# Mutations at a nanobody–mRNA interferase interface

## The surface and the starting design

The nanobody studied here covers a surface of the target built mainly from two stretches of chain: the beginning of the protein, and a segment near its end where a strand meets a helix. The target is an mRNA interferase, an RNA-cutting enzyme, from the Bacteroidota/Chlorobiota group. Every pose and every verdict on binding below was computed by structure prediction; none was measured.

Target sequence: MKSKTIEIKQGDICLVDFNPTLSDEIKKIRPAIIINGDFAIGLDLKIVAPITTWKNDFEKIWWLYKLVPNKQNGLNVKSAVNCYQIRCISIERIVRKLGNESKELEEIIATAQNCIEIV

Starting nanobody sequence: QVQLQESGGGLVQPGGSLRLSCAASGLTPGYNVMSWYRQAPGKERELVATTFLSRPSTQYADSVKGRFTISRDNAKNTVSLQMNSLKPEDTAVYYCNLINIRGNLLTEYWGQGTQVTVSS

Predicted starting complex, target first:
Amino acid sequence: MKSKTIEIKQGDICLVDFNPTLSDEIKKIRPAIIINGDFAIGLDLKIVAPITTWKNDFEKIWWLYKLVPNKQNGLNVKSAVNCYQIRCISIERIVRKLGNESKELEEIIATAQNCIEIV
Amino acid sequence: QVQLQESGGGLVQPGGSLRLSCAASGLTPGYNVMSWYRQAPGKERELVATTFLSRPSTQYADSVKGRFTISRDNAKNTVSLQMNSLKPEDTAVYYCNLINIRGNLLTEYWGQGTQVTVSS
Repeated sequence: MKSKTIEIKQGDICLVDFNPTLSDEIKKIRPAIIINGDFAIGLDLKIVAPITTWKNDFEKIWWLYKLVPNKQNGLNVKSAVNCYQIRCISIERIVRKLGNESKELEEIIATAQNCIEIV
Repeated sequence: QVQLQESGGGLVQPGGSLRLSCAASGLTPGYNVMSWYRQAPGKERELVATTFLSRPSTQYADSVKGRFTISRDNAKNTVSLQMNSLKPEDTAVYYCNLINIRGNLLTEYWGQGTQVTVSS
């Protein structure tokens, strides 16, 4: 028997239960990347961007950020980070950690920031 | 200390049924997610079914949907896996897994495993 304790940090990719949801909201249990800063705020909340399987027509959609699967990030398929549907979630929704995406994190966060830019 | 104890494995003919059980003791505060994994010889460990102890949310691997049912008994902190219509490809060591989340800390625990063999 083994046990392992880790700290959930910005850039971690976790499997998250997004149900229940409404309308066009992201559904199912699926990967998501933790994008909030690692602040000690006393709340059991994370800001995440959900991840879905990449489709070729996503290439023209600027708020879908492409991720290539690798051992570090724990993804199995070419994927899209949905930077438009960022969501504040309770940690209760987290199923497990899959990996960490530190290499693309800055660009993912910049893409999410562009979604809330004043226009 | 969290400890996980599996039971219910065994030998069964194709088409048969088994019910696995996993009792968790020593749970600490936080949110707990319990899962069953399995590992066949020469293969990587794979997720079979997941349930939350705090709420009725479940997930199943596609290969077992409609045949396996995960259920929980919150009074005893026990999850069960009812396995029906068993096939030879279900043969594996089945492991109980618990993930506890408290604040920013995630702790993963594994049971010792129980053998399920589906053979004529």

The target's first stretch, M1 to I8, offers exposed backbone as well as side chains. The binder's CDR3 runs along it, with backbone hydrogen bonds from N104, L106 and E108 to target I8, I6 and K4. The second stretch, I91 to K97, mixes greasy residues (I91, I94, V95) with charged ones (E92, R93, R96, K97). Binder CDR1 and CDR2 lie over part of it and also reach the acidic D17. Each trial below altered the baseline, meaning the best design so far, which at first was the starting nanobody.

## Trial 1: F52R and N104S

Binding strength for the variant with F52R and N104S was predicted to be about level with the baseline, which stayed unchanged. In CDR2, F52 had packed on target D17 and V95; R52 instead formed a salt bridge with D17, while neighbouring R55 lost its own. That exchange of one charge pairing for another may explain the even result. In CDR3, S104 kept the hydrogen bonds of N104 to target I8 and K46.

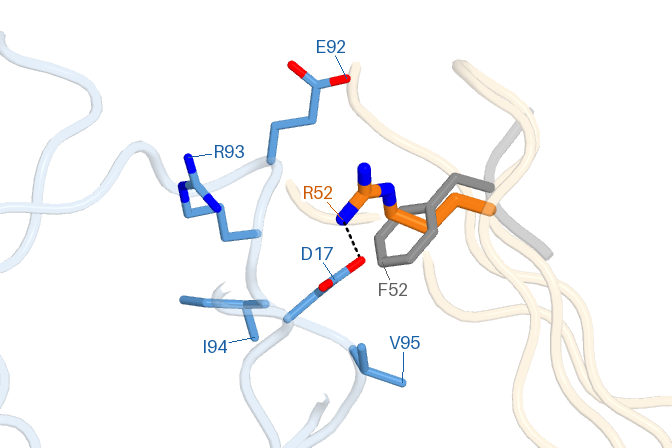
F52R in close-up, with the old side chain in gray, the new one in orange and target residues, including D17 and V95, in blue. Throughout, dashed lines are the polar contacts of just the one model drawn; only those that persist from model to model count as bonds in the text.

## Trial 2: F52Y

Variant F52Y was annotated, by prediction, as strongly affinity-lowering, and the baseline was kept. F52 had rested on target D17 and V95, but the model could not place the tyrosine variant reliably, so it offers no new contacts to compare. Tyrosine keeps the aromatic ring and adds a polar hydroxyl, which perhaps suited the greasy side of this site poorly.

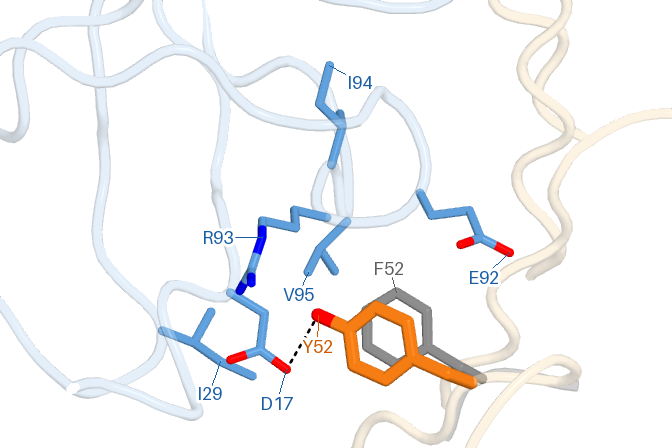
F52Y in close-up, with target residues D17, R93 and V95 among those drawn.

## Trial 3: R55Q and N104H

The predicted consequence of R55Q with N104H was severely weakened binding, so neither mutation was carried forward. R55, in CDR2, had formed salt bridges with target D17 and E92, and CDR3 residue N104 had hydrogen-bonded to I8 and K46. No dependable pose emerged for the pair. Glutamine has no charge to offer two acidic partners, a likely handicap, though this trial alone cannot separate it from the effect of the histidine.

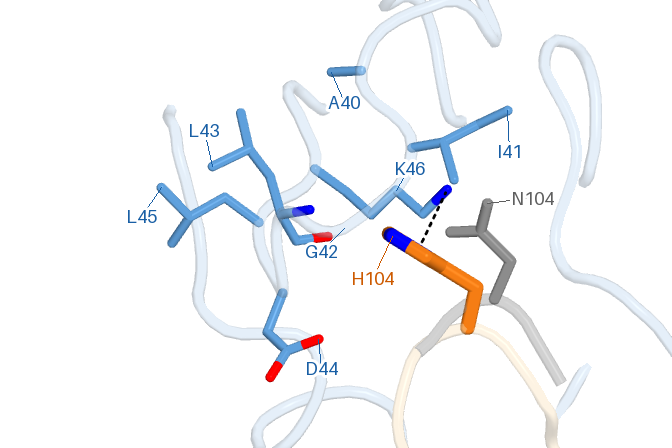
N104H in close-up, with target residues D44 and K46 among those drawn.

## Trial 4: L105Y

With L105Y present, the binder's hold on the target was expected to stay about the same, and the baseline did not change. L105 sits in CDR3 over target T5 and E7, and Y105 packed on the same two residues. The site presumably accepts either a greasy or an aromatic side chain.

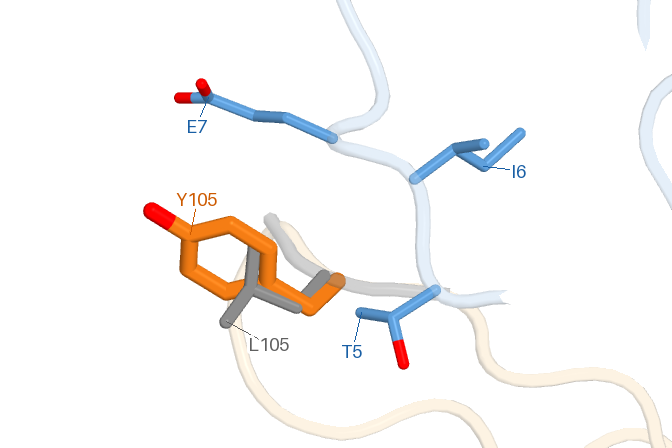
L105Y in close-up, with target residues T5, I6 and E7.

## Trial 5: T50I, F52T and L106K

For modelled binding to the target, the combination of T50I, F52T and L106K was severely harmful, and it was set aside. In CDR2, T50 had made only slight contact with target V95, while F52 had packed on V95 and D17. In CDR3, L106 had lain against I6, I8 and R96. The variant's pose was too uncertain to interpret. Lysine would bring positive charge close to target R96, a plausible problem, but the three changes cannot be told apart.

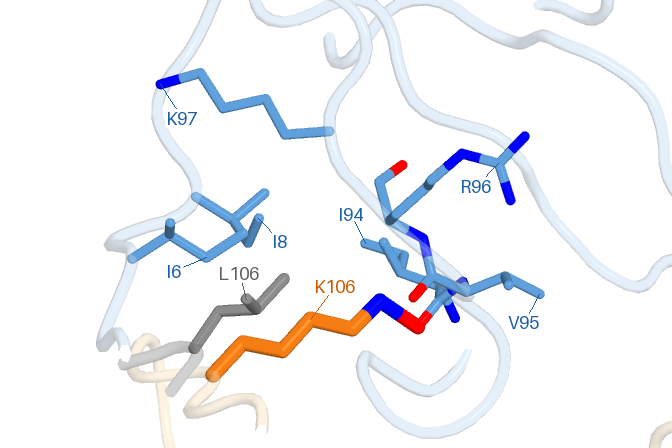
L106K in close-up, with target residues I6, I8 and R96 among those drawn.

## Trial 6: F52Y, N104S and L106T

Next to the baseline, the variant with F52Y, N104S and L106T was predicted to bind the target far worse, and the baseline stood. The model gave no trustworthy placement. F52Y had already fared as badly alone, so it may account for much of the loss. L106T would also shorten a side chain that had packed on target I6, I8 and R96, but its own share is unknown.

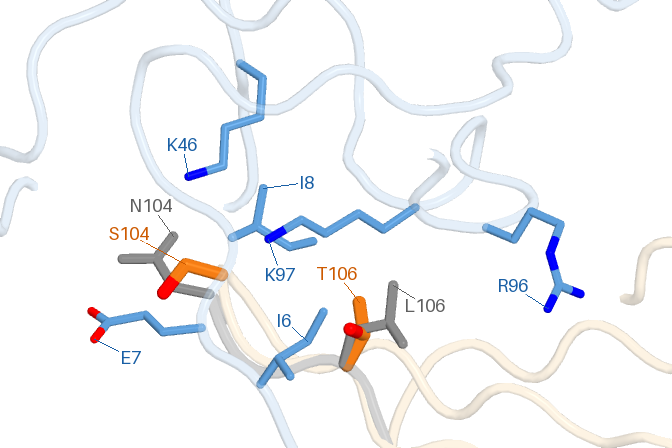
L106T and N104S, with the variant laid onto the earlier design's pose, near target residues I6, I8, K46 and R96.

## Trial 7: R55Q

Binding strength for the R55Q variant was predicted to be far lower than for the baseline, which was retained. This trial isolated the CDR2 change seen earlier beside N104H. R55 had paired with target D17 and E92; with glutamine, no reliable pose was found. The most likely reason is the loss of the positive charge facing two acids.

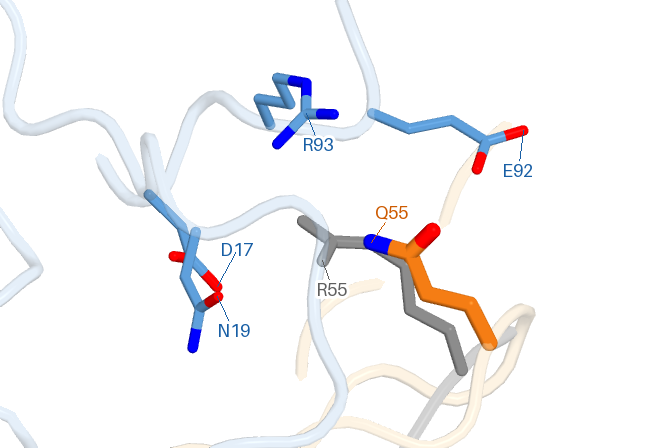
R55Q in close-up, with target residues D17, N19, E92 and R93.

## Trial 8: T107N

Variant T107N was annotated, by prediction, as affinity-lowering, and T107 was kept. This CDR3 residue hydrogen-bonded to target T5 and packed on it, and N107 was modelled doing both as well. The listed contacts therefore do not explain the loss.

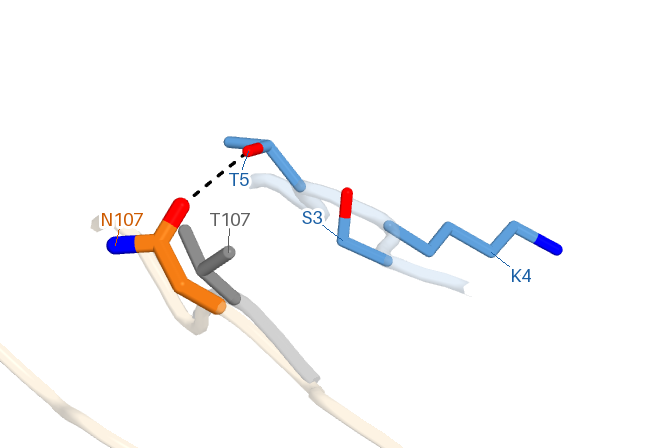
T107N in close-up, with target residues S3, K4 and T5.

## Trial 9: T50N and I99L

The predicted consequence of T50N with I99L was severely weakened binding, and the baseline stayed in place. T50, in CDR2, had only grazed target V95, whereas I99, in CDR3, had packed on R96. The variant could not be positioned with confidence. Leucine is about as greasy as isoleucine, so polarity at position 99 is no explanation, and the cause remains open.

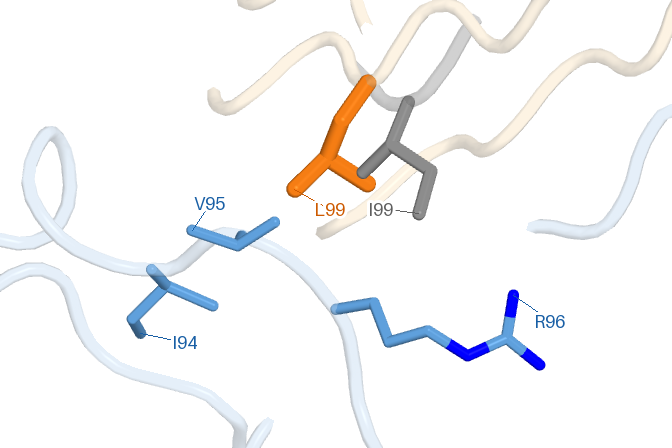
I99L in close-up, with target residues I94, V95 and R96.

## Trial 10: F52Y and N97E

With F52Y and N97E present, the binder's hold on the target was expected to loosen, and neither was adopted. Y52 kept its packing on target D17 and its side chain hydrogen-bonded to the backbone of R93, but contact with V95 was gone. In CDR3, N97 had scarcely met R96, while E97 formed a salt bridge with it. Elsewhere, L105 no longer packed on T5. The new charge pairing evidently did not make up for the losses, although the predicted drop was smaller than with F52Y alone.

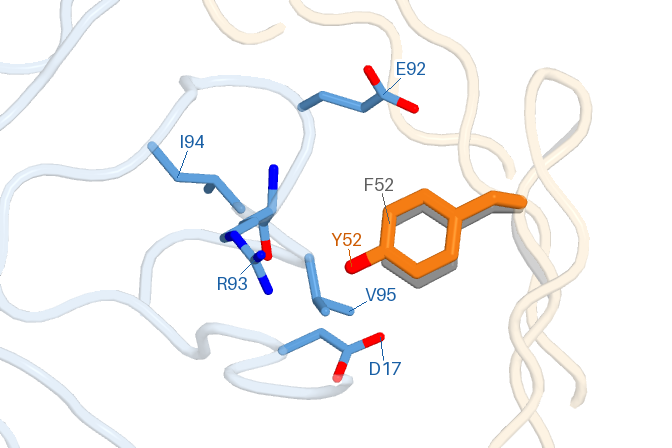
F52Y in close-up, with target residues D17, R93 and V95 among those drawn.

## Trial 11: S54G, I99F and Y109L

For modelled binding to the target, S54G, I99F and Y109L together were severely harmful, and the baseline was unchanged. S54, in CDR2, had hydrogen-bonded to target E92; in CDR3, I99 had packed on R96 and Y109 on S3. No firm pose was obtained. Glycine has no side chain with which to replace the serine's hydrogen bond, which may have contributed, but the trial does not isolate any of the three.

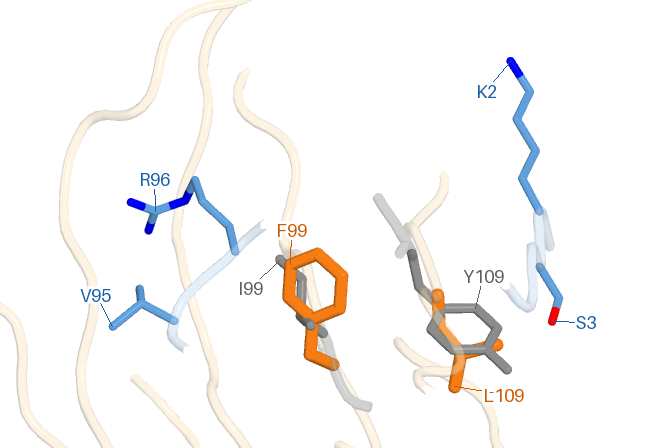
I99F and Y109L in close-up, with target residues S3 and R96 among those drawn.

## Trial 12: F52M

Next to the baseline, the F52M variant was predicted to bind the target better, and M52 was carried forward. F52 had packed on target D17 and V95; M52 packed on R93 and V95. Around it, S54 now packed on E92, and the side chain of R55 hydrogen-bonded to the backbone of N19, though it lost its salt bridge with E92 and came near the like-charged R93. E108 also lost its salt bridge with R96. Methionine's flexible, greasy side chain may simply fit this mixed site better than a rigid ring.

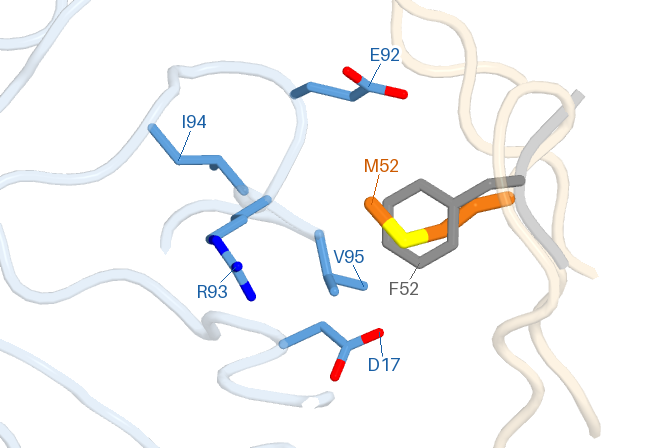
F52M in close-up, with target residues D17, R93 and V95 among those drawn.

## Trial 13: I99V, L106Q and E108D

Binding strength for the variant with I99V, L106Q and E108D was predicted to be higher than for the baseline, and all three CDR3 mutations were carried forward. V99 still packed on target R96. Q106 kept the backbone hydrogen bond to I6 and the packing on I6 and I8, added packing on R96, and gained a side-chain hydrogen bond to the backbone of K97. D108 kept its backbone bond to K4 and formed a salt bridge with R96. The added polar contacts probably helped, but the gain belongs to the set.

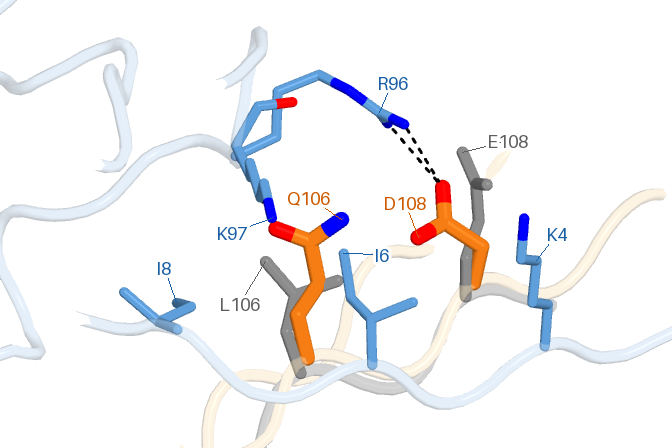
L106Q and E108D in close-up, with target residues K4, I6, R96 and K97 among those drawn.

## Trial 14: R102K and G103D

Variant R102K with G103D was annotated, by prediction, as affinity-lowering, and the baseline stayed as it was. Both residues sit in CDR3, where R102 had lightly touched target I91, and G103 had lightly touched I91 and D44. Neither replacement held a steady contact. Nearby, I101 exchanged I91 for I8, and L4 lost M1. An aspartate brought towards target D44 would meet a like charge, one possible reason for the decline.

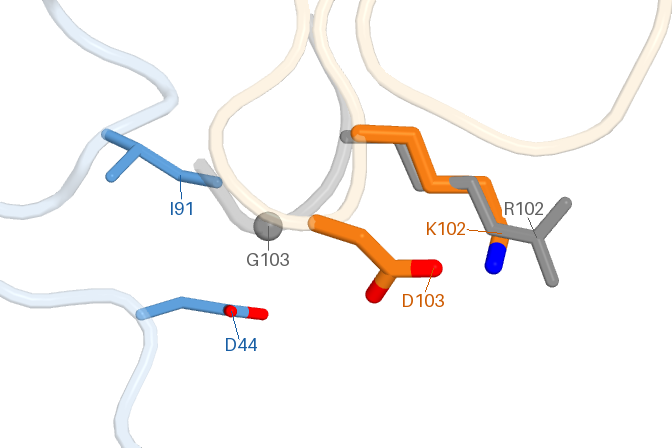
G103D and R102K in close-up, with target residues D44 and I91.

## Trial 15: Q106Y

The predicted consequence of Q106Y was severely weakened binding, so Q106 remained. Y106 preserved the contacts of Q106 with target I6, I8 and R96, kept the hydrogen bonds to I6 and K97, and even packed on K97. The losses lay in CDR2, where M52 left V95, and R55 no longer packed on E92 or R93. The larger aromatic side chain may have disturbed that neighbouring fit.

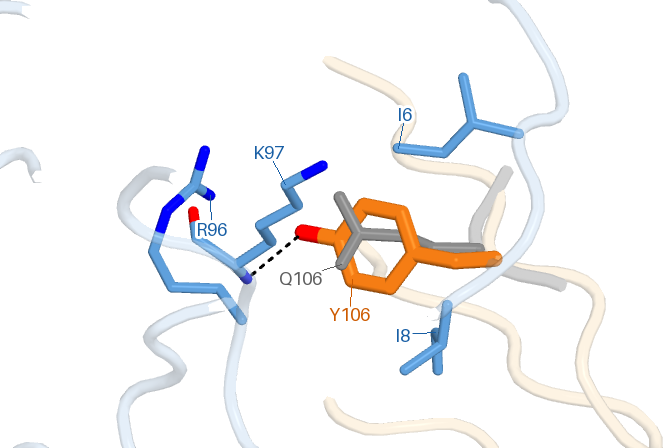
Q106Y in close-up, with target residues I6, I8, R96 and K97.

## Trial 16: T28P and L105Y

With T28P and L105Y present, the binder's hold on the target was expected to tighten, and both mutations were carried forward. Position 28, in CDR1, had no steady contact with the target before or after. In CDR3, Y105 packed on target T5 and E7, just as L105 had. The contacts do not account for the gain. L105Y alone had been level in the original background, so the benefit cannot be assigned to either mutation.

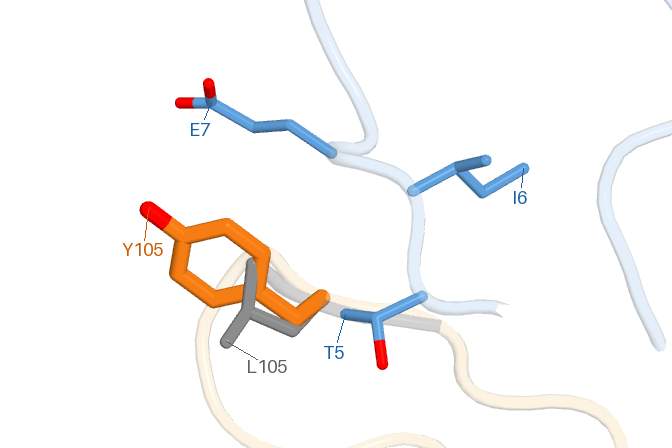
L105Y in close-up, with target residues T5, I6 and E7.

## Trial 17: V99I and Y105K

For modelled binding to the target, V99I with Y105K was harmful, and the baseline was kept. In CDR3, I99 packed on target R96 as V99 had. K105 still packed on T5 but lost E7. Exchanging an aromatic side chain for a charged, flexible one may have cost useful packing, although the two mutations were not separated.

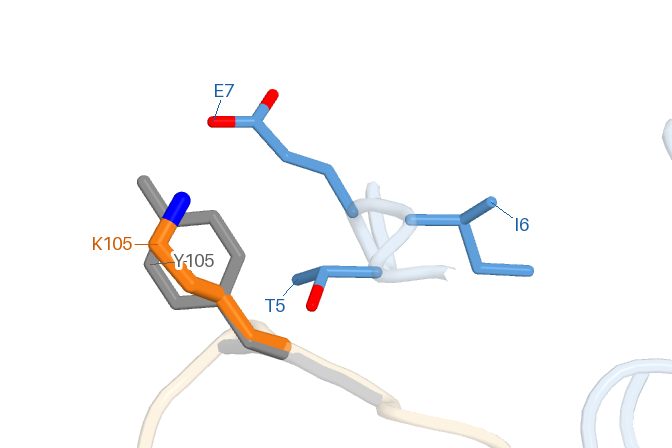
Y105K in close-up, with target residues T5, I6 and E7.

## Trial 18: D108E

Next to the baseline, the D108E variant was predicted to bind the target about equally well, and D108 stayed. E108 kept the backbone hydrogen bond to target K4 but lost the salt bridge with R96. Both residues are acidic, so a general attraction to R96 may persist without a defined pairing.

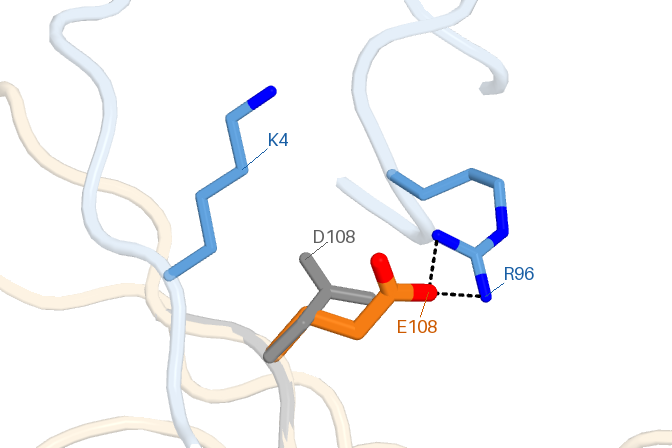
D108E in close-up, with target residues K4 and R96.

## Trial 19: Y31L and I101P

Binding strength for the variant with Y31L and I101P was predicted to be far lower than for the baseline, which therefore stood. Y31, in CDR1, had packed on target I91 and E92, and I101, in CDR3, on I91 and I94. The model found no dependable pose for the variant. Leucine lacks tyrosine's aromatic ring and proline is unusually rigid, so either could have hurt.

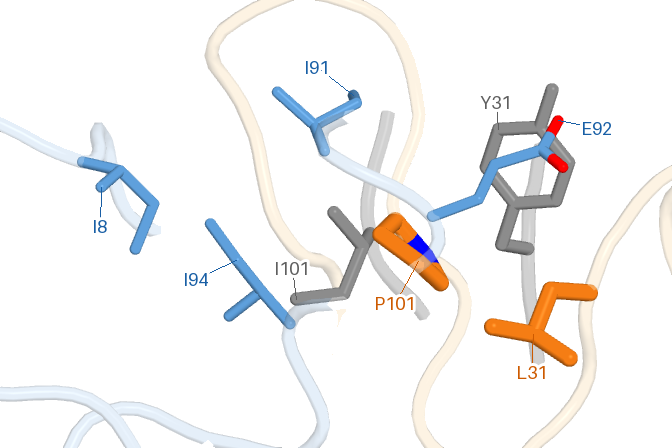
Y31L and I101P in close-up, with target residues I8, I91, E92 and I94.

## The overall best design

The best design was the baseline left by the trial of T28P and L105Y. It differs from the starting nanobody by T28P, F52M, I99V, L105Y, L106Q and E108D, and was predicted to bind far better than that start, with a confidently modelled interface.

Final nanobody sequence: QVQLQESGGGLVQPGGSLRLSCAASGLPPGYNVMSWYRQAPGKERELVATTMLSRPSTQYADSVKGRFTISRDNAKNTVSLQMNSLKPEDTAVYYCNLVNIRGNYQTDYWGQGTQVTVSS

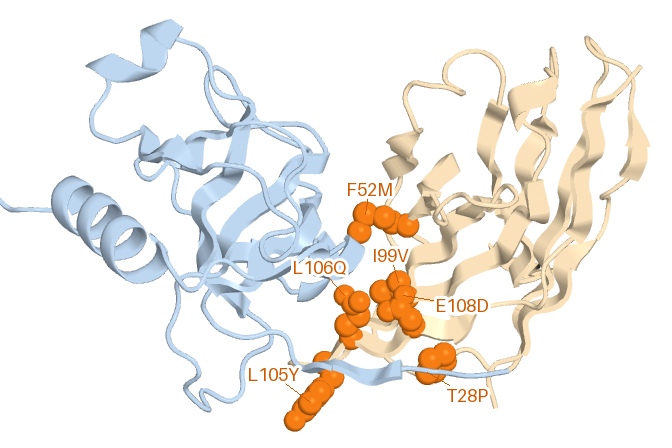
The whole final complex, with the target in pale blue, the binder in pale orange and the side chains that differ from the start as orange spheres.

## What this target wants from a binder

The predictions favor a CDR3 that lies along the target's first strand, with backbone hydrogen bonds from positions 104, 106 and 108 to target I8, I6 and K4. At 106, glutamine came with a gain as part of a set, while tyrosine alone was strongly unfavorable; lysine and threonine appeared only in failing combinations. An acid suits 108, near target R96, and aspartate and glutamate ranked about level there. Position 105 accepted leucine or tyrosine over T5 and E7, whereas lysine came with a loss in a pair. Threonine is the safer choice at 107, for reasons the contacts do not show.

In CDR2, the clearest need is a positive charge at 55, facing target D17 and E92: removing it alone was severely unfavorable. Position 52 favored flexible methionine. Arginine there was tolerated beside N104S, but tyrosine is best avoided.

Other advice is more tentative. Valine at 99 belonged to an improved set, while leucine and phenylalanine appeared only in failing ones. Keeping S54, Y31 and I101 near the target's I91–I94 segment looks prudent, as does avoiding an added acid near D44, but none of these was tested alone.